# Side-chain replacements in a minibinder against a ubiquinol-cytochrome C chaperone

Target, the Hyphomicrobiales ubiquinol-cytochrome C chaperone: MIMSLFRPKKQNPNKKIVSKLYAQIIEAGRQPVLYAEWGVPDTPIGRYEAIGLHMILFLFRTRSAKPALEELSQDVLDEFFLELDHSVRELGVGDAGVPKRMKKLGKMFYGRMGPYWKALDDNDLAALKEALARNILPDENEQLATEPLAQYMIDSAARLAKIDDDKLLRGEIDFPEPQGIAVYE

Starting minibinder, 91 residues: GKEEIRKELEEAKEKFDELLEMLFEIANNPGESPEAKEKLEKEHDKRKEELKKEMDELEEKLKKLGEKDGGLEVQIMKQMLAMLKRLLKAM

Structure prediction before any mutation:
């Protein structure tokens, strides 16, 4: 008897706001420049990494927030892990494989947060590039564009920091659009 | 202090991992009798409740530490514990 680790709450009064915030995190993680130009692999793991880093940026913005925003951010994280569990099931992984994959993906997520947060807090582009290179492994014969991606994360953190708590509580995030590699040359 | 709390958080992570491995064993042991599976499930439930209590106590220690040390490392530990608690609740 294996239960889903990420079952949705029976009735969440903030469900509409949670879904709205999460949809924007998903949309940010699906921006084509990340894959087409910056070398994030367009695979289930690569998409998890791209969405996960936006989730980590959102959690960085909401760190030490007042209880209402902090609880909301945790509900959004629950939605992220719920969708991860559904994705693993849809890939046809047998019951024997699902607990190990969920353990691995969970460890990947919380193991990344520390180094990313430290680099963001220090505004340390080099450290962030190194962390990204360790965490996001491109497809064969491709390379991750660590500098544009790291700069995008720094710009995203700065932009999110300017969003009022009340806007986030209404379900509004404002991630920047990544620019092509030519912008950074 | 902060070092003791960091160690307790790592121990909680290890216990969480053990609980996940118990669920895997229950799912992947087709030759086990229904009685053996039920015993493992009861042991898992017991350890889950014990870990929840330990995590609640650790959360209180982190809140107290956070009142005098609002640095990034403390915030990271708080977020990691919050994530573990939510994953444990879903387990």
């Amino acid at each position: 008897m294996i239960m889903s680790l990420f079952r949705p709450k029976k009735q969440n009064p903030n469900k509409k706001i949670v879904s709205k915030l999460y949809a924007q995190i998903i949309e940010a993680g699906r921006q084509p420049v990340l894959y087409a130009e910056w070398g994030v692999p367009d695979t289930p793991i690569g998409r998890y990494e791209a969405i996960g880093l936006h989730m980590i940026l959102f959690l960085f913005r909401t760190r030490s927030a007042k209880p209402a925003l902090e609880e909301l951010s945790q509900d959004v994280l629950d939605e992220f892990f719920l969708e991860l569990d559904h994705s693993v099931r849809e890939l046809g992984v047998g019951d024997a494989g699902v607990p190990k994959r969920m353990k691995k993906l969970g460890k990947m997520f919380y193991g990344r947060m520390g180094p990313y947060w430290k680099a963001l807090d220090d505004n340390d582009l080099a450290a962030l590039k190194e962390a990204l290179a360790r965490n996001i492994l491109p497809d064969e014969n491709e390379q991750l564009a660590t500098e544009p991606l790291a700069q995008y994360m720094i710009d995203s953190a700065a932009r999110l920091a300017k969003i009022d708590d009340d806007k986030l509580l209404r379900g509004e995030i404002d991630f920047p659009e990544p620019q092509g590699i030519a912008v950074y040359e | 202090g902060k070092e003791e709390i960091r160690k307790e958080l790592e121990e909680a992570k290890e216990k969480f991992d053990e609980l996940l491995e118990m669920l895997f064993e229950i799912a992947n042991n087709p030759g086990e009798s229904p009685e053996a599976k039920e015993k493992l499930e009861k042991e898992h439930d017991k350890r889950k409740e014990e870990l929840k209590k330990e995590m609640d106590e650790l959360e209180e220690k982190l809140k107290k530490l956070g009142e005098k040390d609002g640095g990034l490392e403390v915030q990271i530990m708080k977020q990691m514990l919050a994530m573990l608690k939510r994953l444990l609740k879903a387990m």

The site is largely helical. Binder helix 3 lies across the target's hydrophobic Phe109, Tyr110, Met113 and Trp117 and meets its polar Arg63, Ser64, Gln74 and Asp78, while binder helix 1 rests against target Lys100 and Lys103. All structures and outcomes here are computed, not measured, and real binding may differ. Each mutant is made from and compared with the baseline, the best design up to that point.

Mutant 1. Binder leucine 20 is changed to phenylalanine, asparagine 28 to leucine and alanine 90 to threonine. Leu20 touches target Lys103, Ala90 touches target Leu5, and Asn28 has no stable partner. Our calculations indicate that the combination is roughly neutral toward complex formation, and the baseline stays. Phe20 adds contacts with target Pro99 and Lys100, while neither Leu28 nor Thr90 steadily engages the target. Gains and losses may cancel.

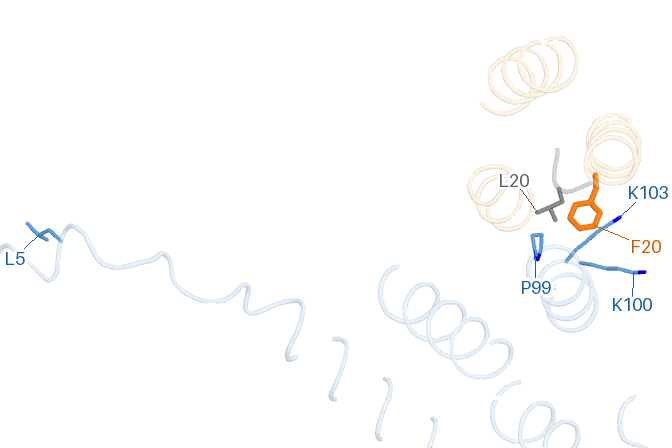
Leucine 20 to phenylalanine near target Pro99, Lys100 and Lys103, with the old side chain gray, the new one orange and target residues blue. Here and below, any dashes link polar atoms that lie close in one sampled model; the text goes by what most predictions agree on, which may be fewer bonds.

Mutant 2. Binder glutamine 79, which hydrogen-bonds to target Gln74 and lies against target Met113, is changed to leucine. The predicted strength of binding shrinks, and the replacement is dropped. The binder is no longer placed reliably, perhaps because leucine cannot supply the amide's hydrogen bond.

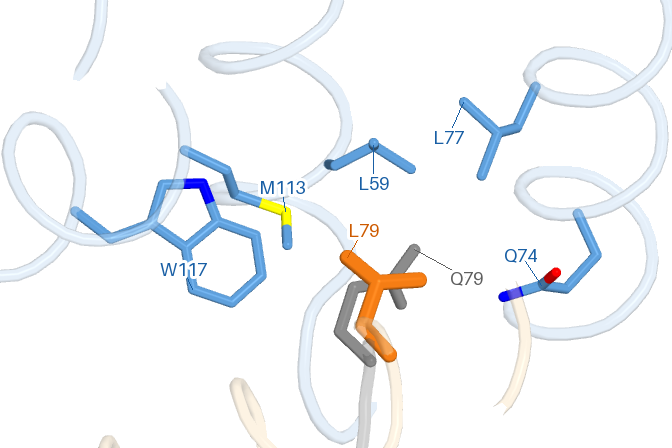
Glutamine 79 to leucine, with target Gln74 and Met113.

Mutant 3. Binder alanine 90, which touches target Leu5 from the end of helix 3, is changed to tyrosine. This mutant is predicted to gain considerable affinity and becomes the baseline. Tyr90 meets target Asp85, Val98, Pro99 and Met102, and binder Lys78 acquires a salt bridge to target Glu70. The ring probably covers a surface that alanine and threonine are too short to reach.

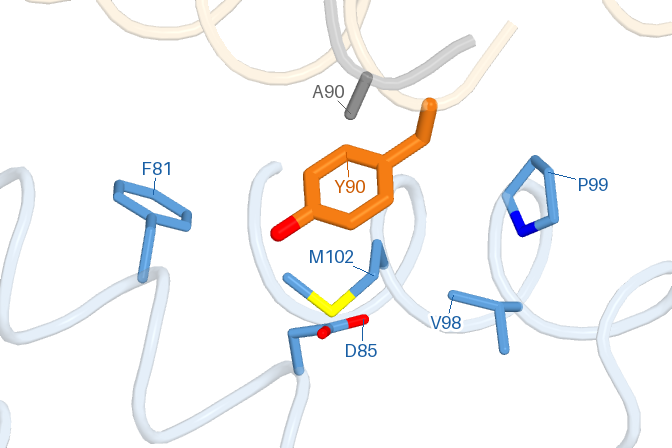
Alanine 90 to tyrosine, with target Asp85, Val98, Pro99 and Met102.

Mutant 4. Binder leucine 72, seated early in helix 3 against target Trp117, Lys118 and Asp121, is changed to tryptophan. The computed consequence is weakened binding, so leucine stays. Of those partners Trp72 keeps only Lys118, although binder Ile76 now reaches target Met113. The rigid indole seems to fit this patch less well than leucine.

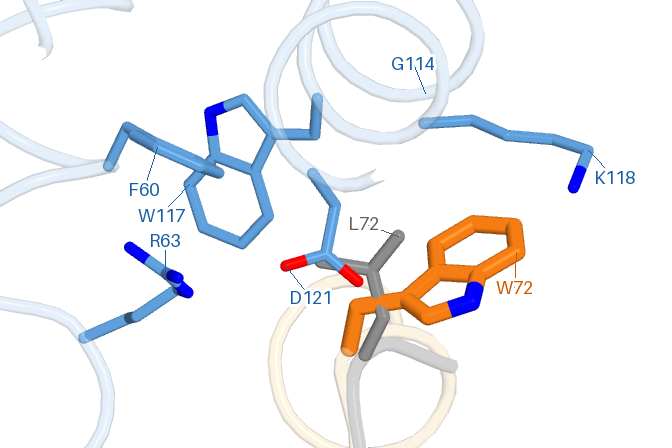
Leucine 72 to tryptophan, with target Trp117, Lys118 and Asp121.

Mutant 5. Binder glutamine 79, the partner of target Gln74 and Met113, is changed to threonine. Our calculations indicate that this disfavors complex formation, and the baseline stands. Thr79 still touches Met113 but loses the hydrogen bond, and binder Leu20 and Leu87 release target Lys100 and Lys103, respectively. Together with mutant 2, this suggests that the position needs both polarity and reach.

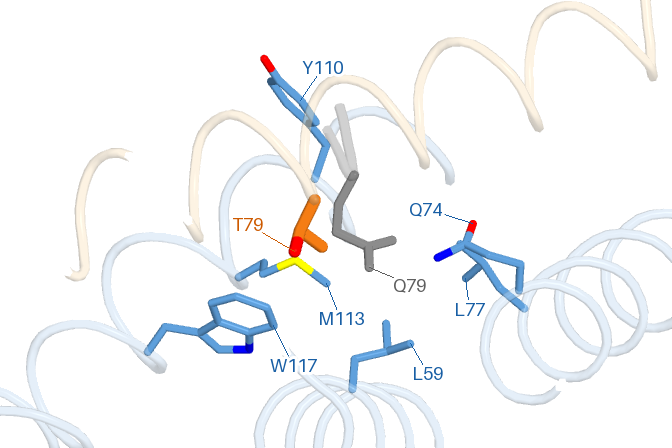
Glutamine 79 to threonine, with target Gln74 and Met113.

Mutant 6. Binder arginine 86 is changed to glutamate. From helix 3, the arginine pairs with target Asp78, hydrogen-bonds to the side chain and backbone of target Gln74, and lies along target Leu77 and Phe81. Modelled binding strength shrinks sharply, and arginine is retained. No dependable arrangement of the complex emerges, plausibly because repulsion from Asp78 takes the place of a salt bridge.

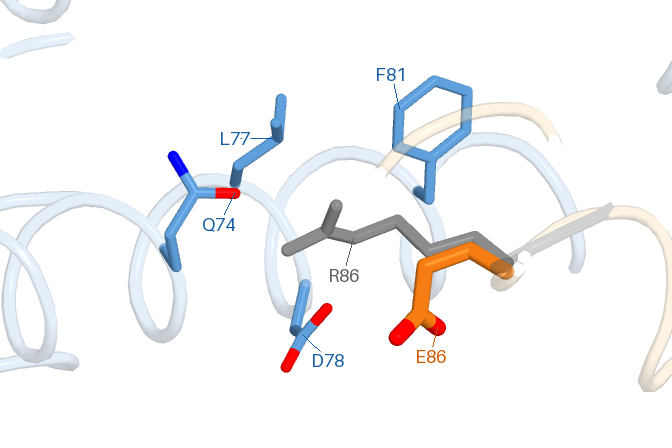
Arginine 86 to glutamate, with target Gln74, Leu77, Asp78 and Phe81.

Mutant 7. Binder leucine 20 is changed to glutamine, leucine 72 to alanine and arginine 86 to tyrosine. On the target, Leu20 contacts Pro99, Lys100 and Lys103, Leu72 the Trp117 patch, and Arg86 the region around Asp78. The mutant is expected to lose much affinity and is set aside. Its position on the target is uncertain. Reduced hydrophobic contact and the missing charge may both contribute, but their effects cannot be separated.

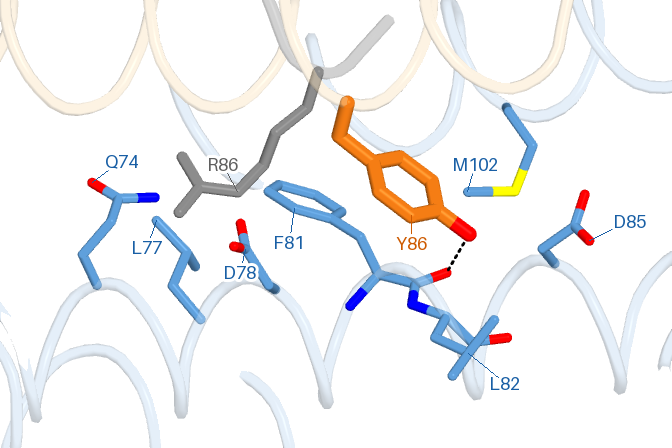
Arginine 86 to tyrosine, with target Gln74, Asp78 and Phe81.

Mutant 8. Binder methionine 83, which extends from helix 3 to target Phe81 and Tyr110, is changed to aspartate. The predicted consequence is greatly weakened binding, and the baseline is unchanged. The model cannot settle on a binding mode, probably because burying a carboxylate among aromatic rings is costly.

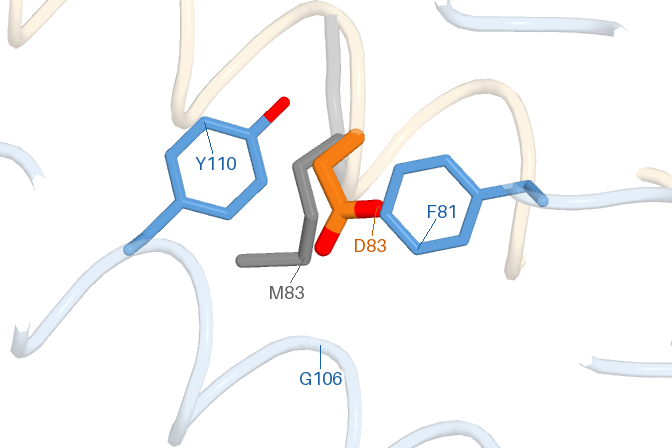
Methionine 83 to aspartate, with target Phe81, Gly106 and Tyr110.

Mutant 9. Binder lysine 78, on helix 3 and paired with target Glu70, is changed to arginine. Our calculations indicate an essentially neutral effect on complex formation, so lysine is kept. Arg78 forms the same salt bridge, while binder Phe24 loses touch with target Lys100. Either positive side chain appears to serve.

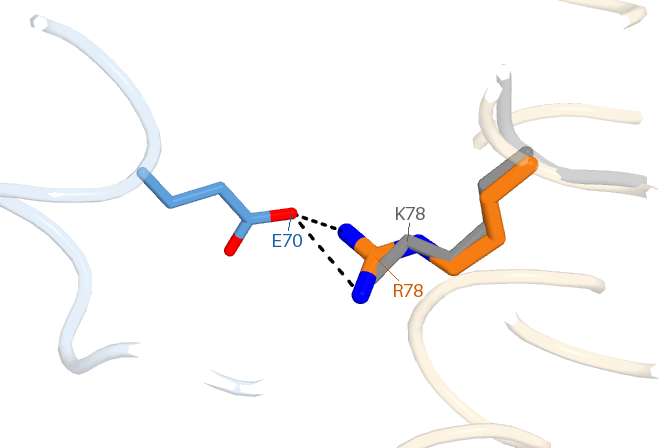
Lysine 78 to arginine, with target Glu70.

Mutant 10. Binder leucine 72 is changed to glutamine, arginine 86 to tyrosine and tyrosine 90 to alanine. The old residues engage the target around Trp117, Asp78 and Met102, respectively. Predicted binding strength falls steeply, and none of the replacements is kept. The binder has no well-defined placement, possibly because both ends of helix 3 lose contacts at once; no single replacement can be blamed.

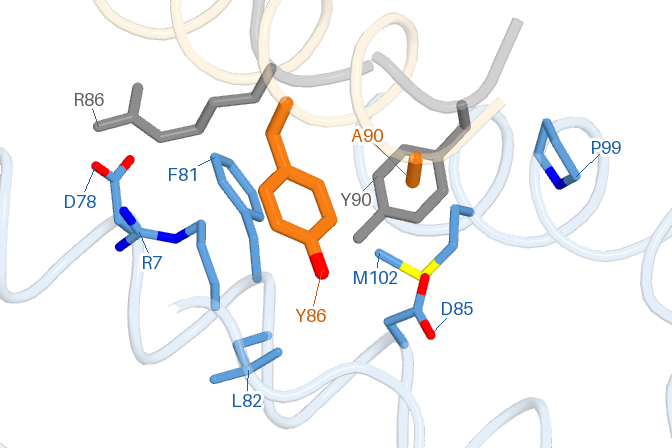
Arginine 86 to tyrosine and tyrosine 90 to alanine, with target Asp78, Phe81, Asp85 and Met102.

Mutant 11. Binder phenylalanine 24 is changed to tryptophan, leucine 72 to glycine and glutamine 79 to isoleucine. On the target, Phe24 touches Lys100, Leu72 the Trp117 patch, and Gln79 both Gln74 and Met113. The mutant is predicted to lose a great deal of affinity and is discarded. No reliable complex is obtained. Glycine removes packing and tends to loosen helices, and isoleucine's side chain cannot hydrogen-bond, so several causes are possible.

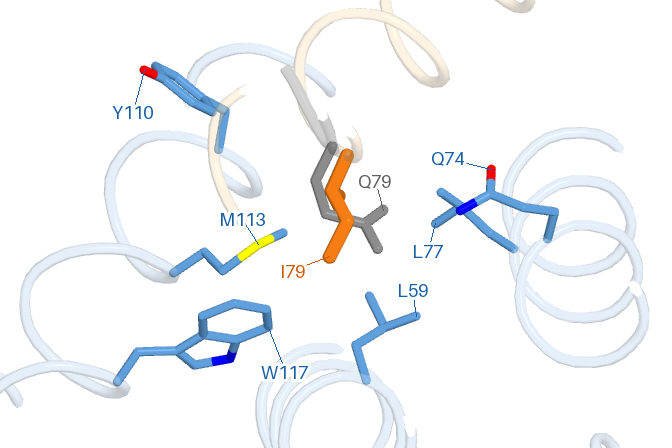
Glutamine 79 to isoleucine, with target Gln74, Met113 and Trp117.

Mutant 12. Binder methionine 83, in contact with target Phe81 and Tyr110, is changed to isoleucine. The computed consequence is greatly strengthened binding, and this becomes the baseline. Ile83 keeps both partners and adds target Phe109, while binder Ile76, Gln79 and Leu84 gain contacts with target Gly114, Leu59 and Tyr110, respectively. A compact, branched hydrophobe may seat the helix more closely. That apparently outweighs the losses, which include binder Lys78's salt bridge and binder Arg86's hydrogen bond to the target Gln74 side chain.

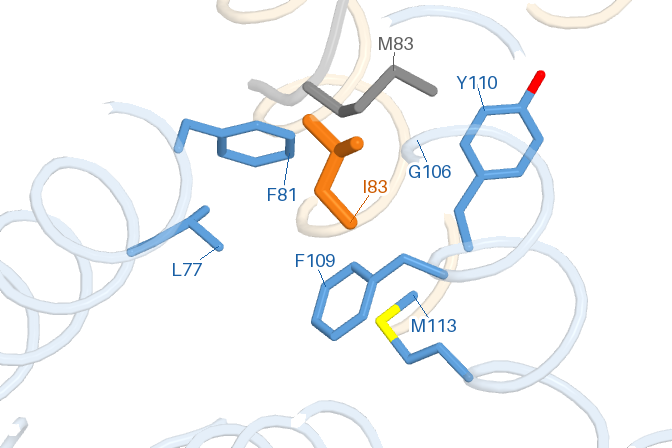
Methionine 83 to isoleucine, with target Phe81, Phe109 and Tyr110.

Mutant 13. Binder leucine 20, on helix 1 against target Pro99, Lys100 and Lys103, is changed to valine. Our calculations indicate that this favors complex formation, and it is carried forward. Val20 has the same partners, so its own contacts do not explain the result. Binder Asp17 gains a salt bridge to target Lys107, and binder Tyr90 touches target Phe81 and hydrogen-bonds to the target Leu82 backbone, while binder Arg86 loses its bond to the target Gln74 backbone. The shorter side chain may let the binder settle differently.

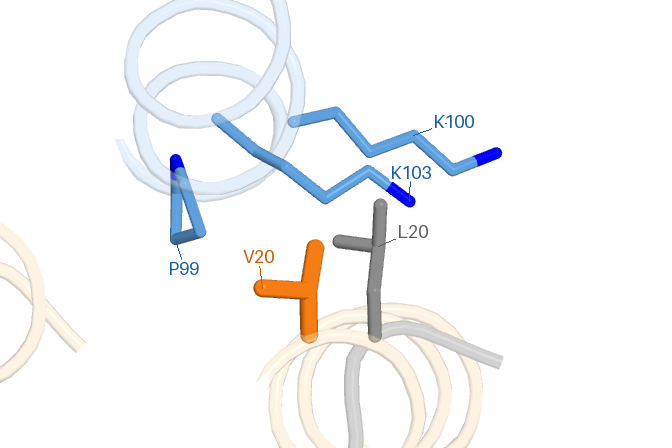
Leucine 20 to valine, with target Pro99, Lys100 and Lys103.

Mutant 14. Binder leucine 23, which rests on target Pro99 from helix 1, is changed to lysine. The expected strength of binding shrinks greatly, so leucine remains. The binder adopts another orientation, with Lys23 against target Leu5 and Phe6. A positive charge is probably unwelcome beside this lysine-rich stretch of the target.

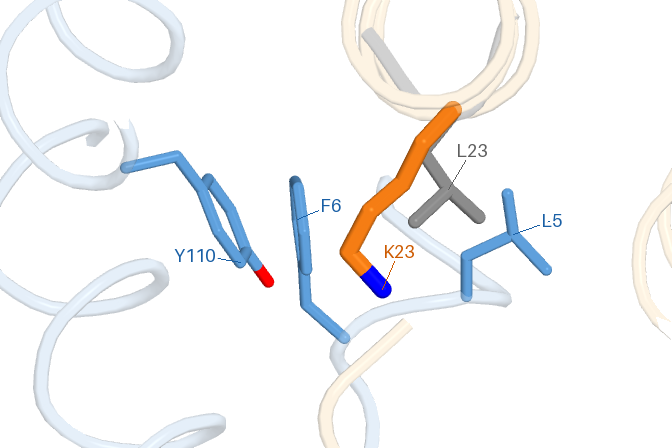
Leucine 23 to lysine, with target Leu5, Phe6 and Tyr110.

Mutant 15. Binder phenylalanine 16 is changed to glutamate, phenylalanine 24 to aspartate and glutamate 32 to leucine. On helix 1, Phe16 touches target Lys103 and Phe24 target Lys100; Glu32, in a loop, has no stable partner. The mutant is predicted to gain affinity and becomes the baseline. Glu16 keeps the Lys103 contact and adds a salt bridge, Asp24 only grazes Lys100, and Leu32 makes no lasting contact. Binder Lys13 and Leu87 also engage Lys103, and binder Met80 reaches target Met113, while binder Tyr90 gives up the contacts gained in mutant 13. Charge complementarity is a plausible reason, although no replacement is tested alone.

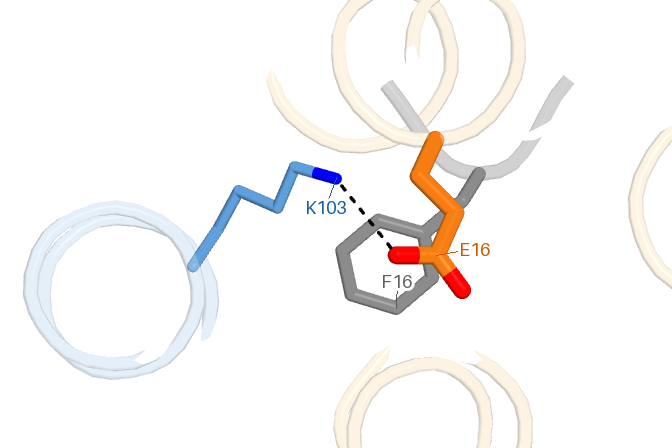
Phenylalanine 16 to glutamate, with target Lys103.

The best design overall is mutant 15, which carries Glu16, Val20, Asp24, Leu32, Ile83 and Tyr90. Its interface is modelled with confidence, and it is predicted to bind far better than the start.

Final sequence: GKEEIRKELEEAKEKEDELVEMLDEIANNPGLSPEAKEKLEKEHDKRKEELKKEMDELEEKLKKLGEKDGGLEVQIMKQMLAILKRLLKYM

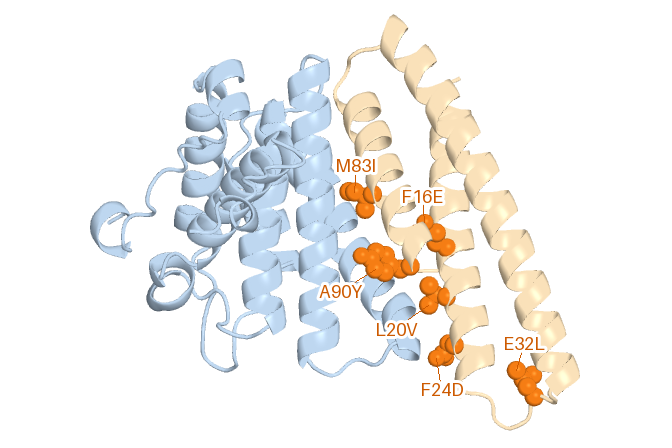
The final complex, with the target pale blue, the binder pale orange and side chains that differ from the start as orange spheres.

The predictions favor an interface carried by binder helix 3: a branched hydrophobe at 83 against target Phe81, Phe109 and Tyr110, tyrosine at 90 against target Asp85 and Met102, and leucine at 72 beside target Trp117. They also favor glutamine at 79 to hydrogen-bond with target Gln74, and arginine at 86 to pair with target Asp78. On helix 1 they prefer valine at 20 and leucine at 23 over target Pro99, and probably acidic residues at 16 and 17 facing target Lys103 and Lys107. They disfavor negative charge at binder positions 83 and 86, lysine at 23, tryptophan at 72, and short or nonpolar side chains at 79.